Q: A histidine sits on a helix of the target, beside a stretch of greasy side chains. What protein is this, and what faces it?

A: It is a resolvase/invertase-type recombinase catalytic domain-containing protein from Frankia, possibly just one domain, facing a nanobody. All structures and binding effects here are computed and await experimental confirmation.

Q: These are the starting sequences, numbered sequentially along each chain.

Target: MTTARSAAFGYIAVQHADEAEIEQFHDELMAYAKDHTLAIVEIYVDRRIIPGSLLRPGLDILISSLKEYDSARVLVPTADHLSPADSVRTAILAHLTALRAVVVVTA

Binder: EVQLVESGGGLVQAGGSLRLFCAASGFTSDLEVIAWLRQAPGKRREWVALILENGQAFYADSVKDRFTISRDNAKNTVSLQMNSLKPEDTAIYFCARGWILRNGLWGQGTQVTVSS

Backbone model:
Amino acid sequence: MTTARSAAFGYIAVQHADEAEIEQFHDELMAYAKDHTLAIVEIYVDRRIIPGSLLRPGLDILISSLKEYDSARVLVPTADHLSPADSVRTAILAHLTALRAVVVVTA
Amino acid sequence: EVQLVESGGGLVQAGGSLRLFCAASGFTSDLEVIAWLRQAPGKRREWVALILENGQAFYADSVKDRFTISRDNAKNTVSLQMNSLKPEDTAIYFCARGWILRNGLWGQGTQVTVSS
């Protein structure tokens, strides 16, 4: 019987390369996945995000990975990780939705 | 591989209109995101508009209601209709794909100059 492939991914984006902050977010995503019986395929990180900028190479790789799955959850610590700028965040959400991904805010 | 070429720039009076074109070529039709960006002299490159494969469009606040990005059903063409142009819209305009908008992935761009 062919079963649809599903996956969980993490995404972290920070304006500063604060290693302690990134580690905290990473641990939060891993804890959430464990608590919800999700196996995270990968956690992608974009550093030095400029609000209102579209430059997100980690997100681009995540999106490429999503194409390998029929459905996915994308775990983010807060919605600001998609972007603090509303217009960019809305565009990213629309793109992930078009790829049949569900964004989960873990905080 | 996808190649993007910008065209349609020029000199226009304030309040005027211009239409830019981004022609995409290559072996794939899965151009998921196409964005227009611009760079004025001495300024950081900023995004202007973007369009998803499904036609949903998004705009920077500075151009909302004046610019319209559209995806042509005659495949691999994205355009930017710019109305009510202002001198502050003067810039080199670039189109780019994906969420990777680094230097070295840009074409030549197309110059838009808005005179007062």
């Amino acid at each position: 019987m062919t079963t649809a492939r599903s996956a969980a991914f993490g995404y972290i984006a920070v304006q500063h390369a604060d290693e302690a902050e990134i580690e905290q977010f990473h641990d939060e995503l891993m804890a959430y996945a464990k608590d919800h019986t999700l196996a995270i395929v990968e956690i992608y990180v974009d550093r030095r995000i400029i609000p209102g900028s579209l430059l997100r190479p980690g997100l681009d790789i995540l999106i490429s990975s999503l194409k390998e799955y029929d459905s996915a959850r994308v775990l983010v610590p807060t919605a600001d990780h998609l972007s603090p700028a509303d217009s960019v965040r809305t565009a990213i959400l629309a793109h992930l939705t078009a790829l049949r991904a569900v964004v989960v805010v873990t905080a | 591989e996808v190649q993007l070429v910008e065209s349609g720039g020029g000199l226009v009076q304030a309040g005027g209109s211009l239409r830019l074109f981004c022609a995409a070529s290559g072996f794939t039709s899965d151009l998921e995101v196409i964005a227009w960006l611009r760079q004025a002299p001495g300024k950081r490159r900023e995004w202007v508009a973007l369009i998803l494969e499904n036609g949903q469009a998004f705009y920077a606040d500075s151009v909302k209601d004046r610019f319209t990005i559209s995806r042509d059903n005659a495949k691999n063409t994205v355009s930017l209709q710019m109305n009510s142009l202002k001198p502050e819209d003067t810039a080199i305009y670039f189109c780019a794909r994906g969420w990777i908008l680094r230097n070295g992935l840009w074409g030549q761009g197309t110059q838009v100059t808005v005179s007062s």

How are variants compared?

A: Each is built on the reference, the best design so far, and replaces it only by improving on it. Swapped residues are always the binder's, and the residues they touch are the target's.

Q: Val33 in CDR1 rests against that histidine, His95. Is predicted binding preserved with Val33 to Thr?

A: Yes, essentially preserved. Thr only grazes His95, and the binder's Glu32 loses its hydrogen bond there, so neither contact seems essential.

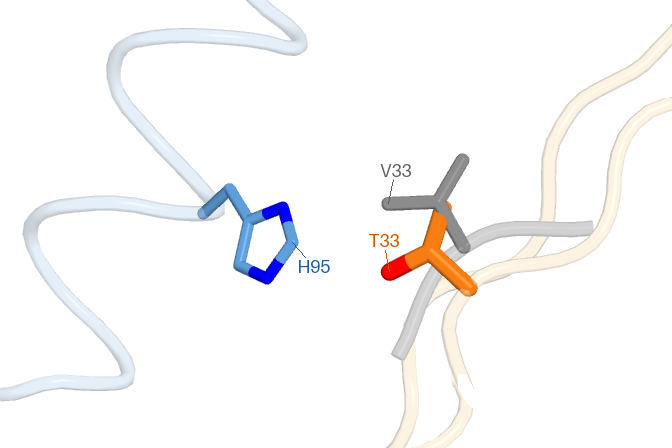
Val33 to Thr near His95, with the old side chain gray, the new orange and target residues blue. The close-ups each come from a single predicted structure, whose polar contacts are dashed; a bond that most other predictions lack is treated as absent in the text.

Q: Phe58 lies on Thr90, Ala91 and Ala94. Trp99 nestles among Leu54, Leu59, Ile63 and Ile92, hydrogen-bonding to Arg56, Asp60 and His95. Do Phe58 to Trp and Trp99 to Glu tighten predicted binding?

A: No, it is far weaker, with no reliable pose. A charge in that greasy pocket is the likely problem, though the swaps are not separated.

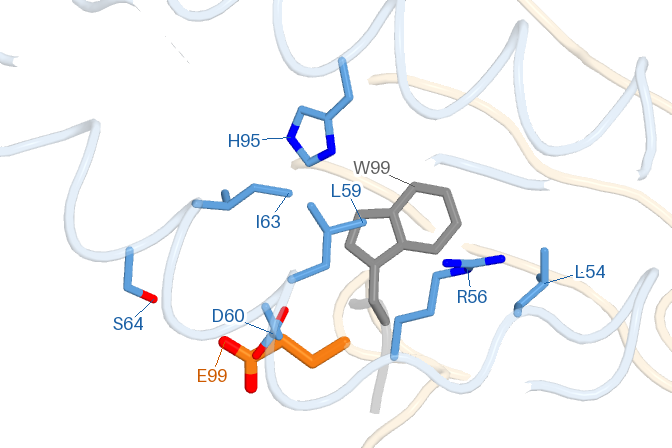
Trp99 to Glu, overlaid on the earlier pose, with target residues including Leu54, Ile63 and His95.

Q: Ala35 just brushes Leu54. Is Ala35 to Met predicted to be beneficial, detrimental or neutral?

A: Strongly detrimental. No dependable complex emerges, perhaps because Met needs more room than exists here.

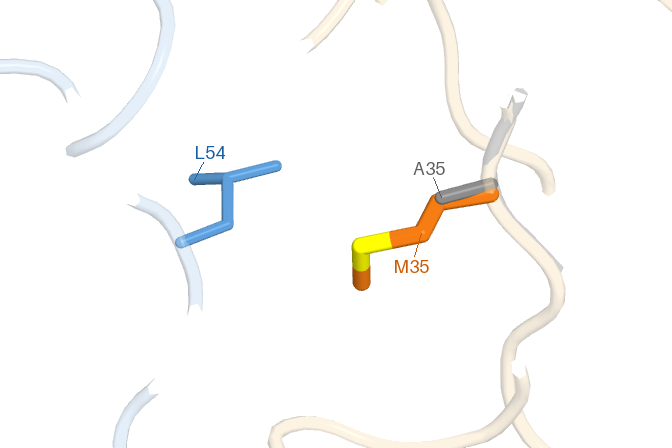
Ala35 to Met beside target Leu54.

Q: Leu50 contacts Leu54 and Ala91, while Tyr59 skims Ser87. Is Leu50 to Phe with Tyr59 to Phe a predicted upgrade or downgrade?

A: A large downgrade, leaving the placement uncertain. A ring at 50 may crowd the interface, but either swap could be responsible.

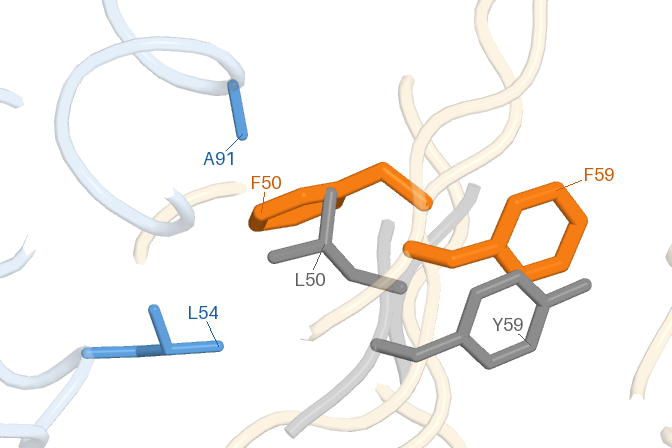
Leu50 to Phe and Tyr59 to Phe, with target Leu54 and Ala91.

Q: Leu52 covers Ala94 and His95, and Leu101 grazes Leu55. Which way does predicted binding move with Leu52 to Tyr and Leu101 to Ile?

A: Sharply downward, without a trustworthy pose. Tyr may be too bulky against the helix, though Ile could contribute.

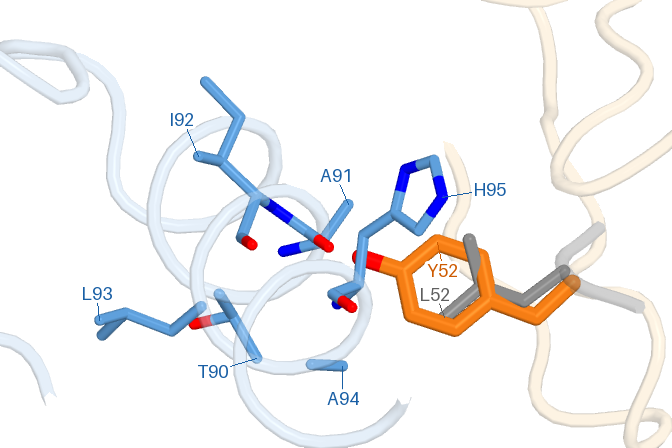
Leu52 to Tyr, overlaid on the earlier pose, along target Thr90 through His95.

Q: Glu32 makes a salt bridge with Lys67 and a hydrogen bond to His95. Ile100 leans on Asp60. Is the prediction for Glu32 to Tyr with Ile100 to Leu better, worse or a tie?

A: Better, and this becomes the reference. Tyr32 makes no lasting contact and Leu100 touches lightly, but the binder's Glu53 takes over both Lys67 and His95. That handover may explain the gain, although neither swap is tested alone.

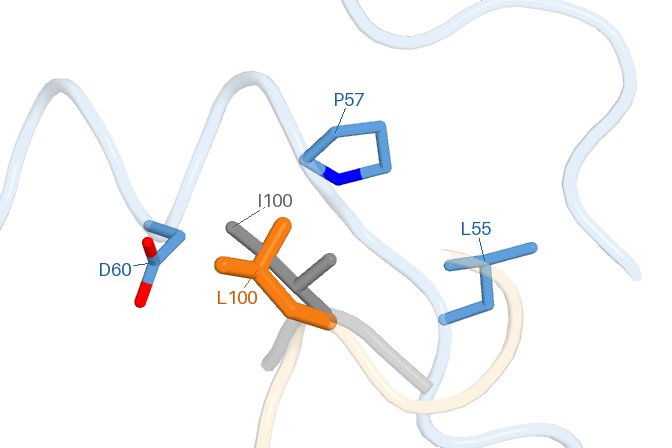
Ile100 to Leu near target Leu55, Pro57 and Asp60.

Q: Leu52 still covers Ala94 and His95, and Gln56 brushes Ala94. Does predicted binding survive Leu52 to Phe with Gln56 to Leu?

A: No, it is greatly reduced, and the pose is unreliable. A second aromatic at 52 again suggests crowding, with another swap clouding the picture.

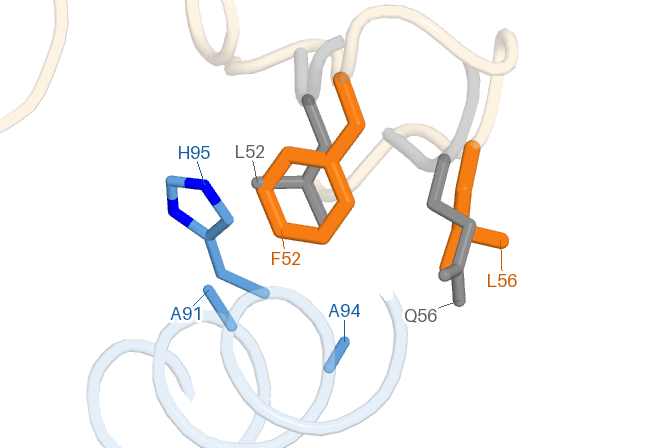
Leu52 to Phe and Gln56 to Leu, with target Ala91, Ala94 and His95.

Q: Asn103 has no stable contact. Is Asn103 to Asp expected to bind more tightly?

A: No, it is essentially unchanged, so Asn stays. Asp also remains clear of the target, which probably makes its charge matter little.

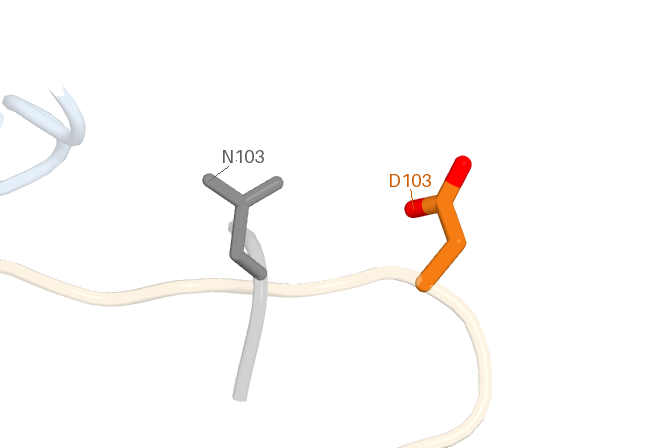
Asn103 to Asp, with the old binder overlaid on the new pose and no target residue near enough to draw.

Q: Val33 rests on His95. Which predicted label fits Val33 to Ala?

A: Beneficial, and Ala joins the reference. It hardly reaches His95, so contacts don't explain the gain. A smaller side chain may let its neighbours settle.

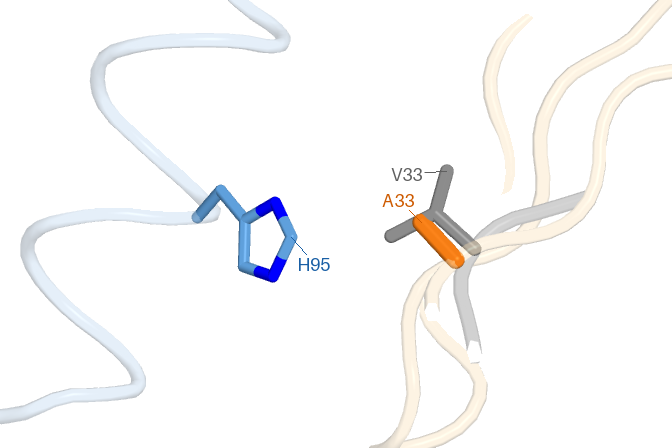
Val33 to Ala beside target His95.

Q: Phe58 spans Thr90, Ala91 and Ala94, and Leu100 now rests on Asp60. Is Phe58 to Thr with Leu100 to Gly an upgrade in the prediction?

A: It is a steep downgrade. Both new residues make only glancing contacts. The binder's Trp47 loses its hydrogen bond to the Gly52 backbone, and its Arg97 loses a salt bridge with Asp60. Thr is probably too small to cover the helix as the ring does.

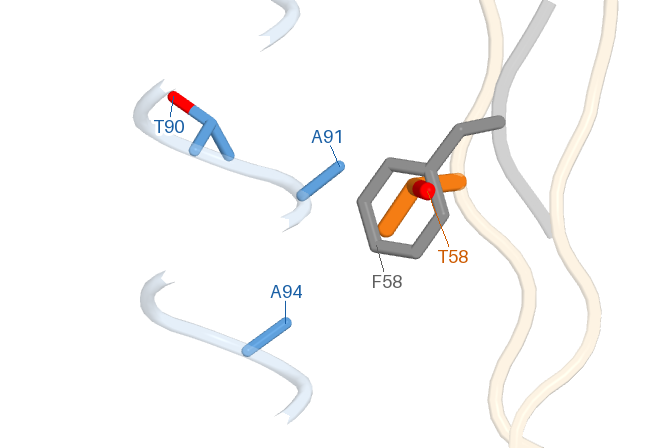
Phe58 to Thr facing target Thr90, Ala91 and Ala94.

Q: Glu53 pairs with Lys67 and hydrogen-bonds to His95. Where does Glu53 to Asn take predicted binding?

A: Far downward. Asn holds neither partner, presumably because it is shorter and uncharged.

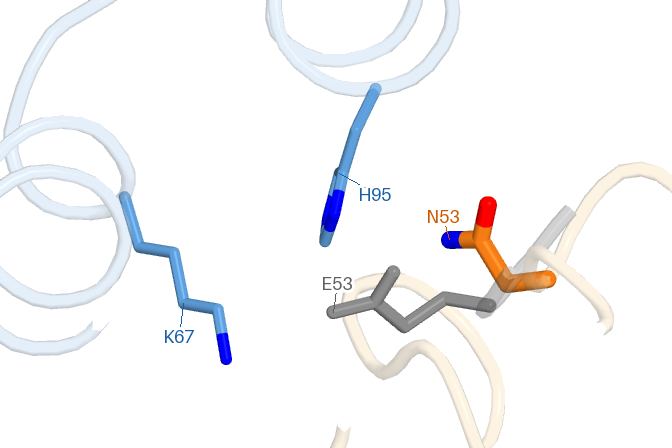
Glu53 to Asn, with target Lys67 and His95.

Q: Gly98 skims Leu54, and Leu100 rests on Asp60. How is Gly98 to Pro with Leu100 to Gly predicted to rank?

A: Better, and both enter the reference. Each touches the target only lightly, while the binder's Trp99, between them, gains packing against Arg56. Pro may stiffen CDR3 while Gly lets it turn. Since Gly100 appears here too, the earlier loss with Thr58 more likely comes from removing the ring.

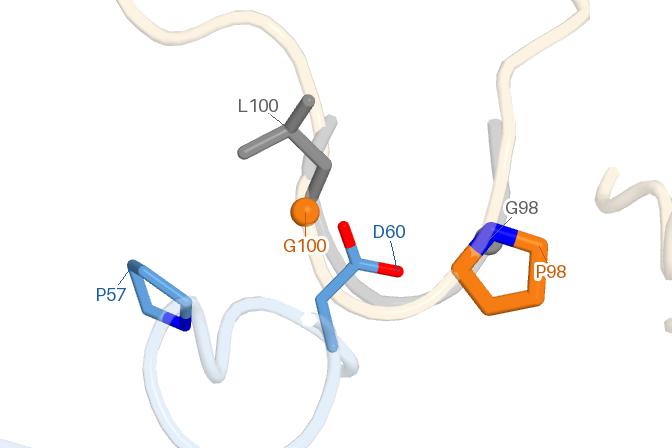
Gly98 to Pro and Leu100 to Gly near target Pro57 and Asp60.

Q: Leu52 sits across Ala94 and His95. Is predicted binding preserved with Leu52 to Asn alone?

A: No, it falls greatly. Asn keeps His95 but loses Ala94, suggesting that this patch needs a nonpolar cover.

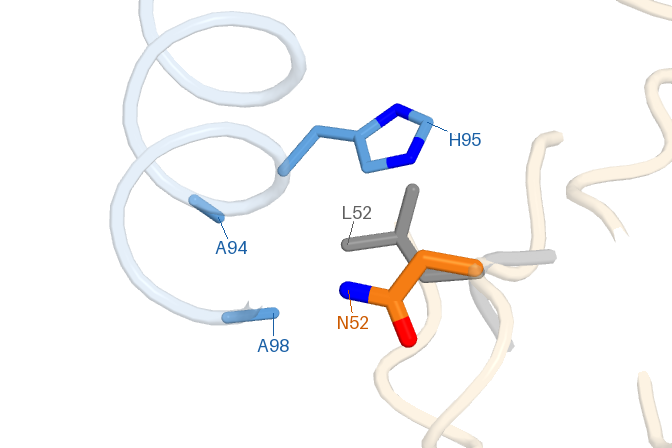
Leu52 to Asn, with target Ala94, His95 and Ala98.

Q: Leu31 grazes Lys67, while Glu53 holds Lys67 and His95. Do Leu31 to Met and Glu53 to Asp give tighter modelled binding?

A: No, much weaker. Neither keeps a steady contact. Asp retains the charge but is one carbon shorter, so reach probably matters, though Met may share the blame.

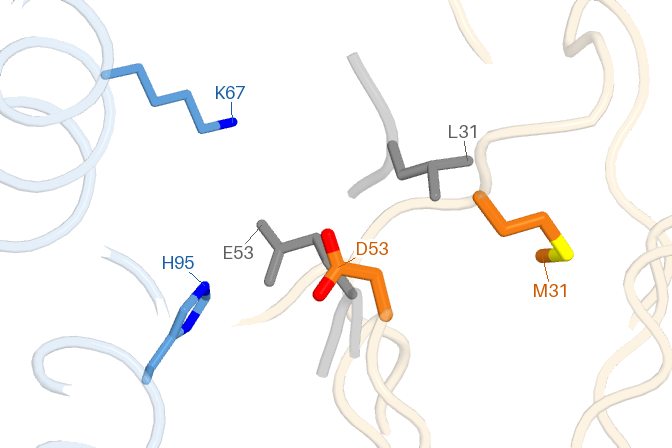
Leu31 to Met and Glu53 to Asp, with target Lys67 and His95.

Q: Glu53 also lies against His95. Is Glu53 to Leu expected to be beneficial, detrimental or neutral?

A: Severely detrimental, with no credible pose. Leu could offer packing but neither polar bond, which likely accounts for the loss.

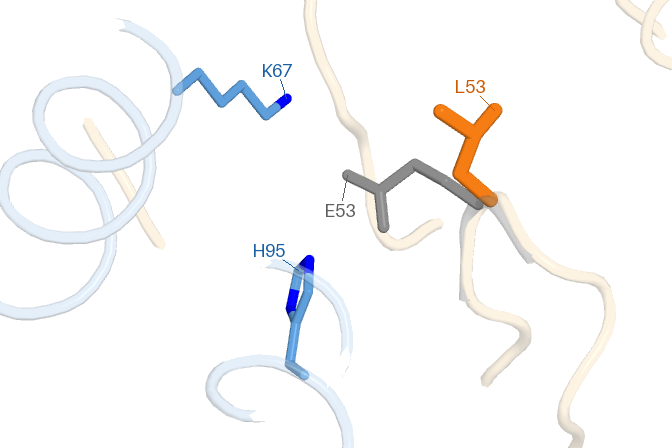
Glu53 to Leu, overlaid on the earlier pose, with target Lys67 and His95.

Q: Ala35 only brushes Leu54. Is Ala35 to Ile a predicted upgrade or downgrade?

A: A major downgrade. Ile does press on Leu54, but the binder's Leu101 loses that contact and its Trp99 loses packing on Arg56. As with Met, extra bulk seems to disturb the fit.

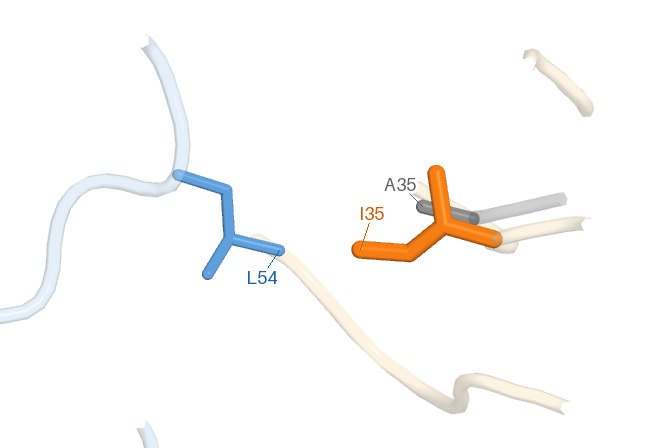
Ala35 to Ile beside target Leu54.

Q: Leu52 covers Ala94 and His95, and Leu101 now lies on Leu54 and Leu55. Which direction does modelled binding go with Leu52 to Arg and Leu101 to Val?

A: Steeply downward. The nanobody adopts a different pose, with Arg52 pairing with Asp60 and Val101 meeting Ile22 and His26. Altering two greasy contacts at once may unseat it.

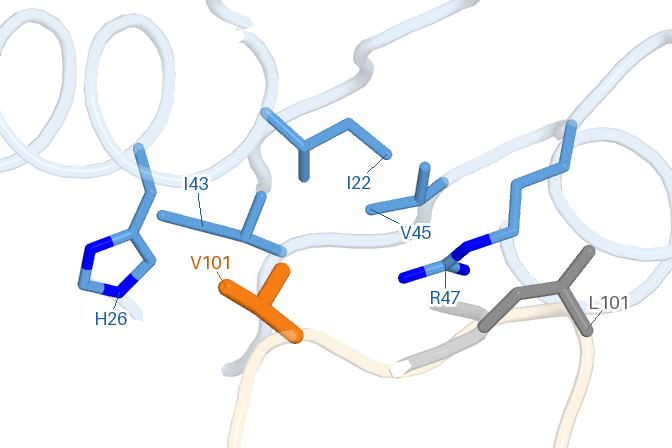
Leu101 to Val, with the old binder overlaid on the new pose, near target residues including Ile22 and His26.

Q: Gln56 brushes Ala94, and Gly100 skims Leu55 through Asp60. Is Gln56 to Leu with Gly100 to Lys predicted better, worse or tied?

A: Worse. Leu56 makes no lasting contact, Lys100 leans on Asp60 without forming a salt bridge, and the binder's Trp99 loses Ala91. Lys may shift the loop, but its effect isn't isolated.

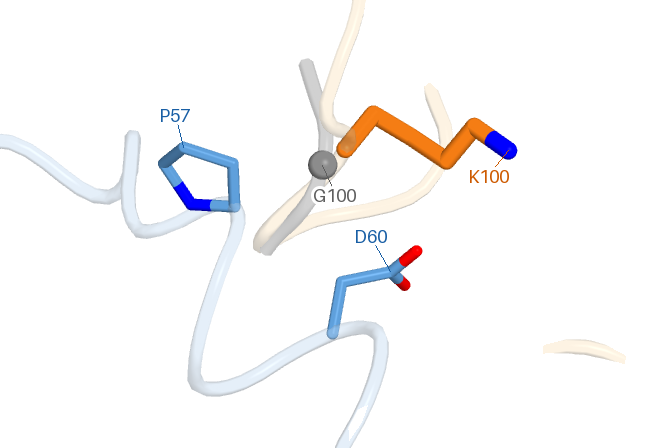
Gly100 to Lys near target Pro57 and Asp60.

Q: Ala33 grazes His95, and Leu52 covers Ala94 and His95. Is predicted binding preserved with Ala33 to His and Leu52 to Ile?

A: No, it is much reduced. His33 meets His95 and Ile52 keeps both partners, so those contacts don't explain the drop. Crowding is possible, and the binder's Leu101 also loses Leu54.

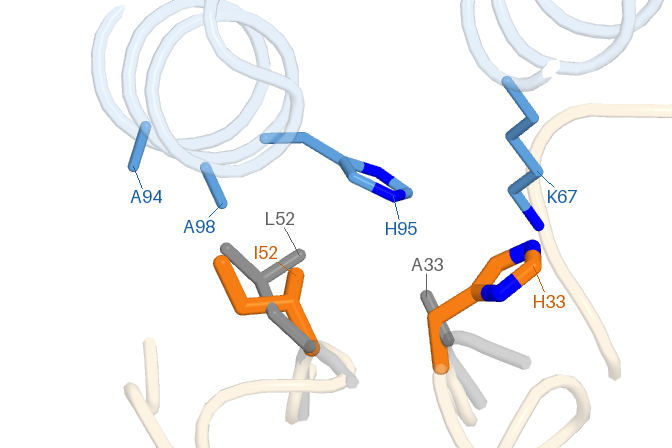
Ala33 to His and Leu52 to Ile, with target Lys67, Ala94, His95 and Ala98.

Q: Which design comes out best overall?

A: The one carrying Glu32 to Tyr, Val33 to Ala, Gly98 to Pro and Ile100 to Gly. It is predicted to bind far better than the start, with a confidently modelled interface.

Final binder: EVQLVESGGGLVQAGGSLRLFCAASGFTSDLYAIAWLRQAPGKRREWVALILENGQAFYADSVKDRFTISRDNAKNTVSLQMNSLKPEDTAIYFCARPWGLRNGLWGQGTQVTVSS

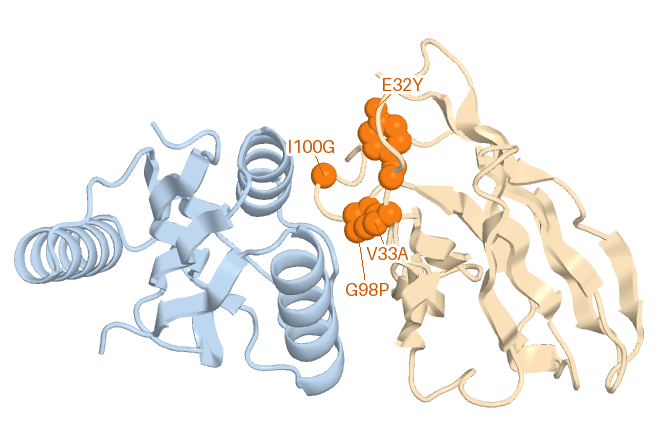
The final complex, target pale blue and binder pale orange, with side chains that differ from the start as orange spheres.

Q: What does this target want from a binder?

A: The predictions favor a large aromatic, the binder's Trp99, among the target's Leu54, Leu59, Ile63 and Ile92, hydrogen-bonding to His95. The binder's Leu52 and Phe58 give nonpolar cover to the helix around target Ala94, while its Trp47 and Leu101 rest on target Leu54. Binder position 53 needs a long acid, Glu, to reach the target's Lys67 and His95, and the binder's Arg97 pairs with target Asp60.

Within the binder, the predictions favor small residues at 33 and 35, and Pro98 and Gly100 flanking the tryptophan. They argue against bulk at 35, a shorter or uncharged side chain at 53, and a polar one at 52. Less certainly, because those swaps come in pairs, they disfavor rings at 50 or 52, a small residue at 58 and a charge at 99.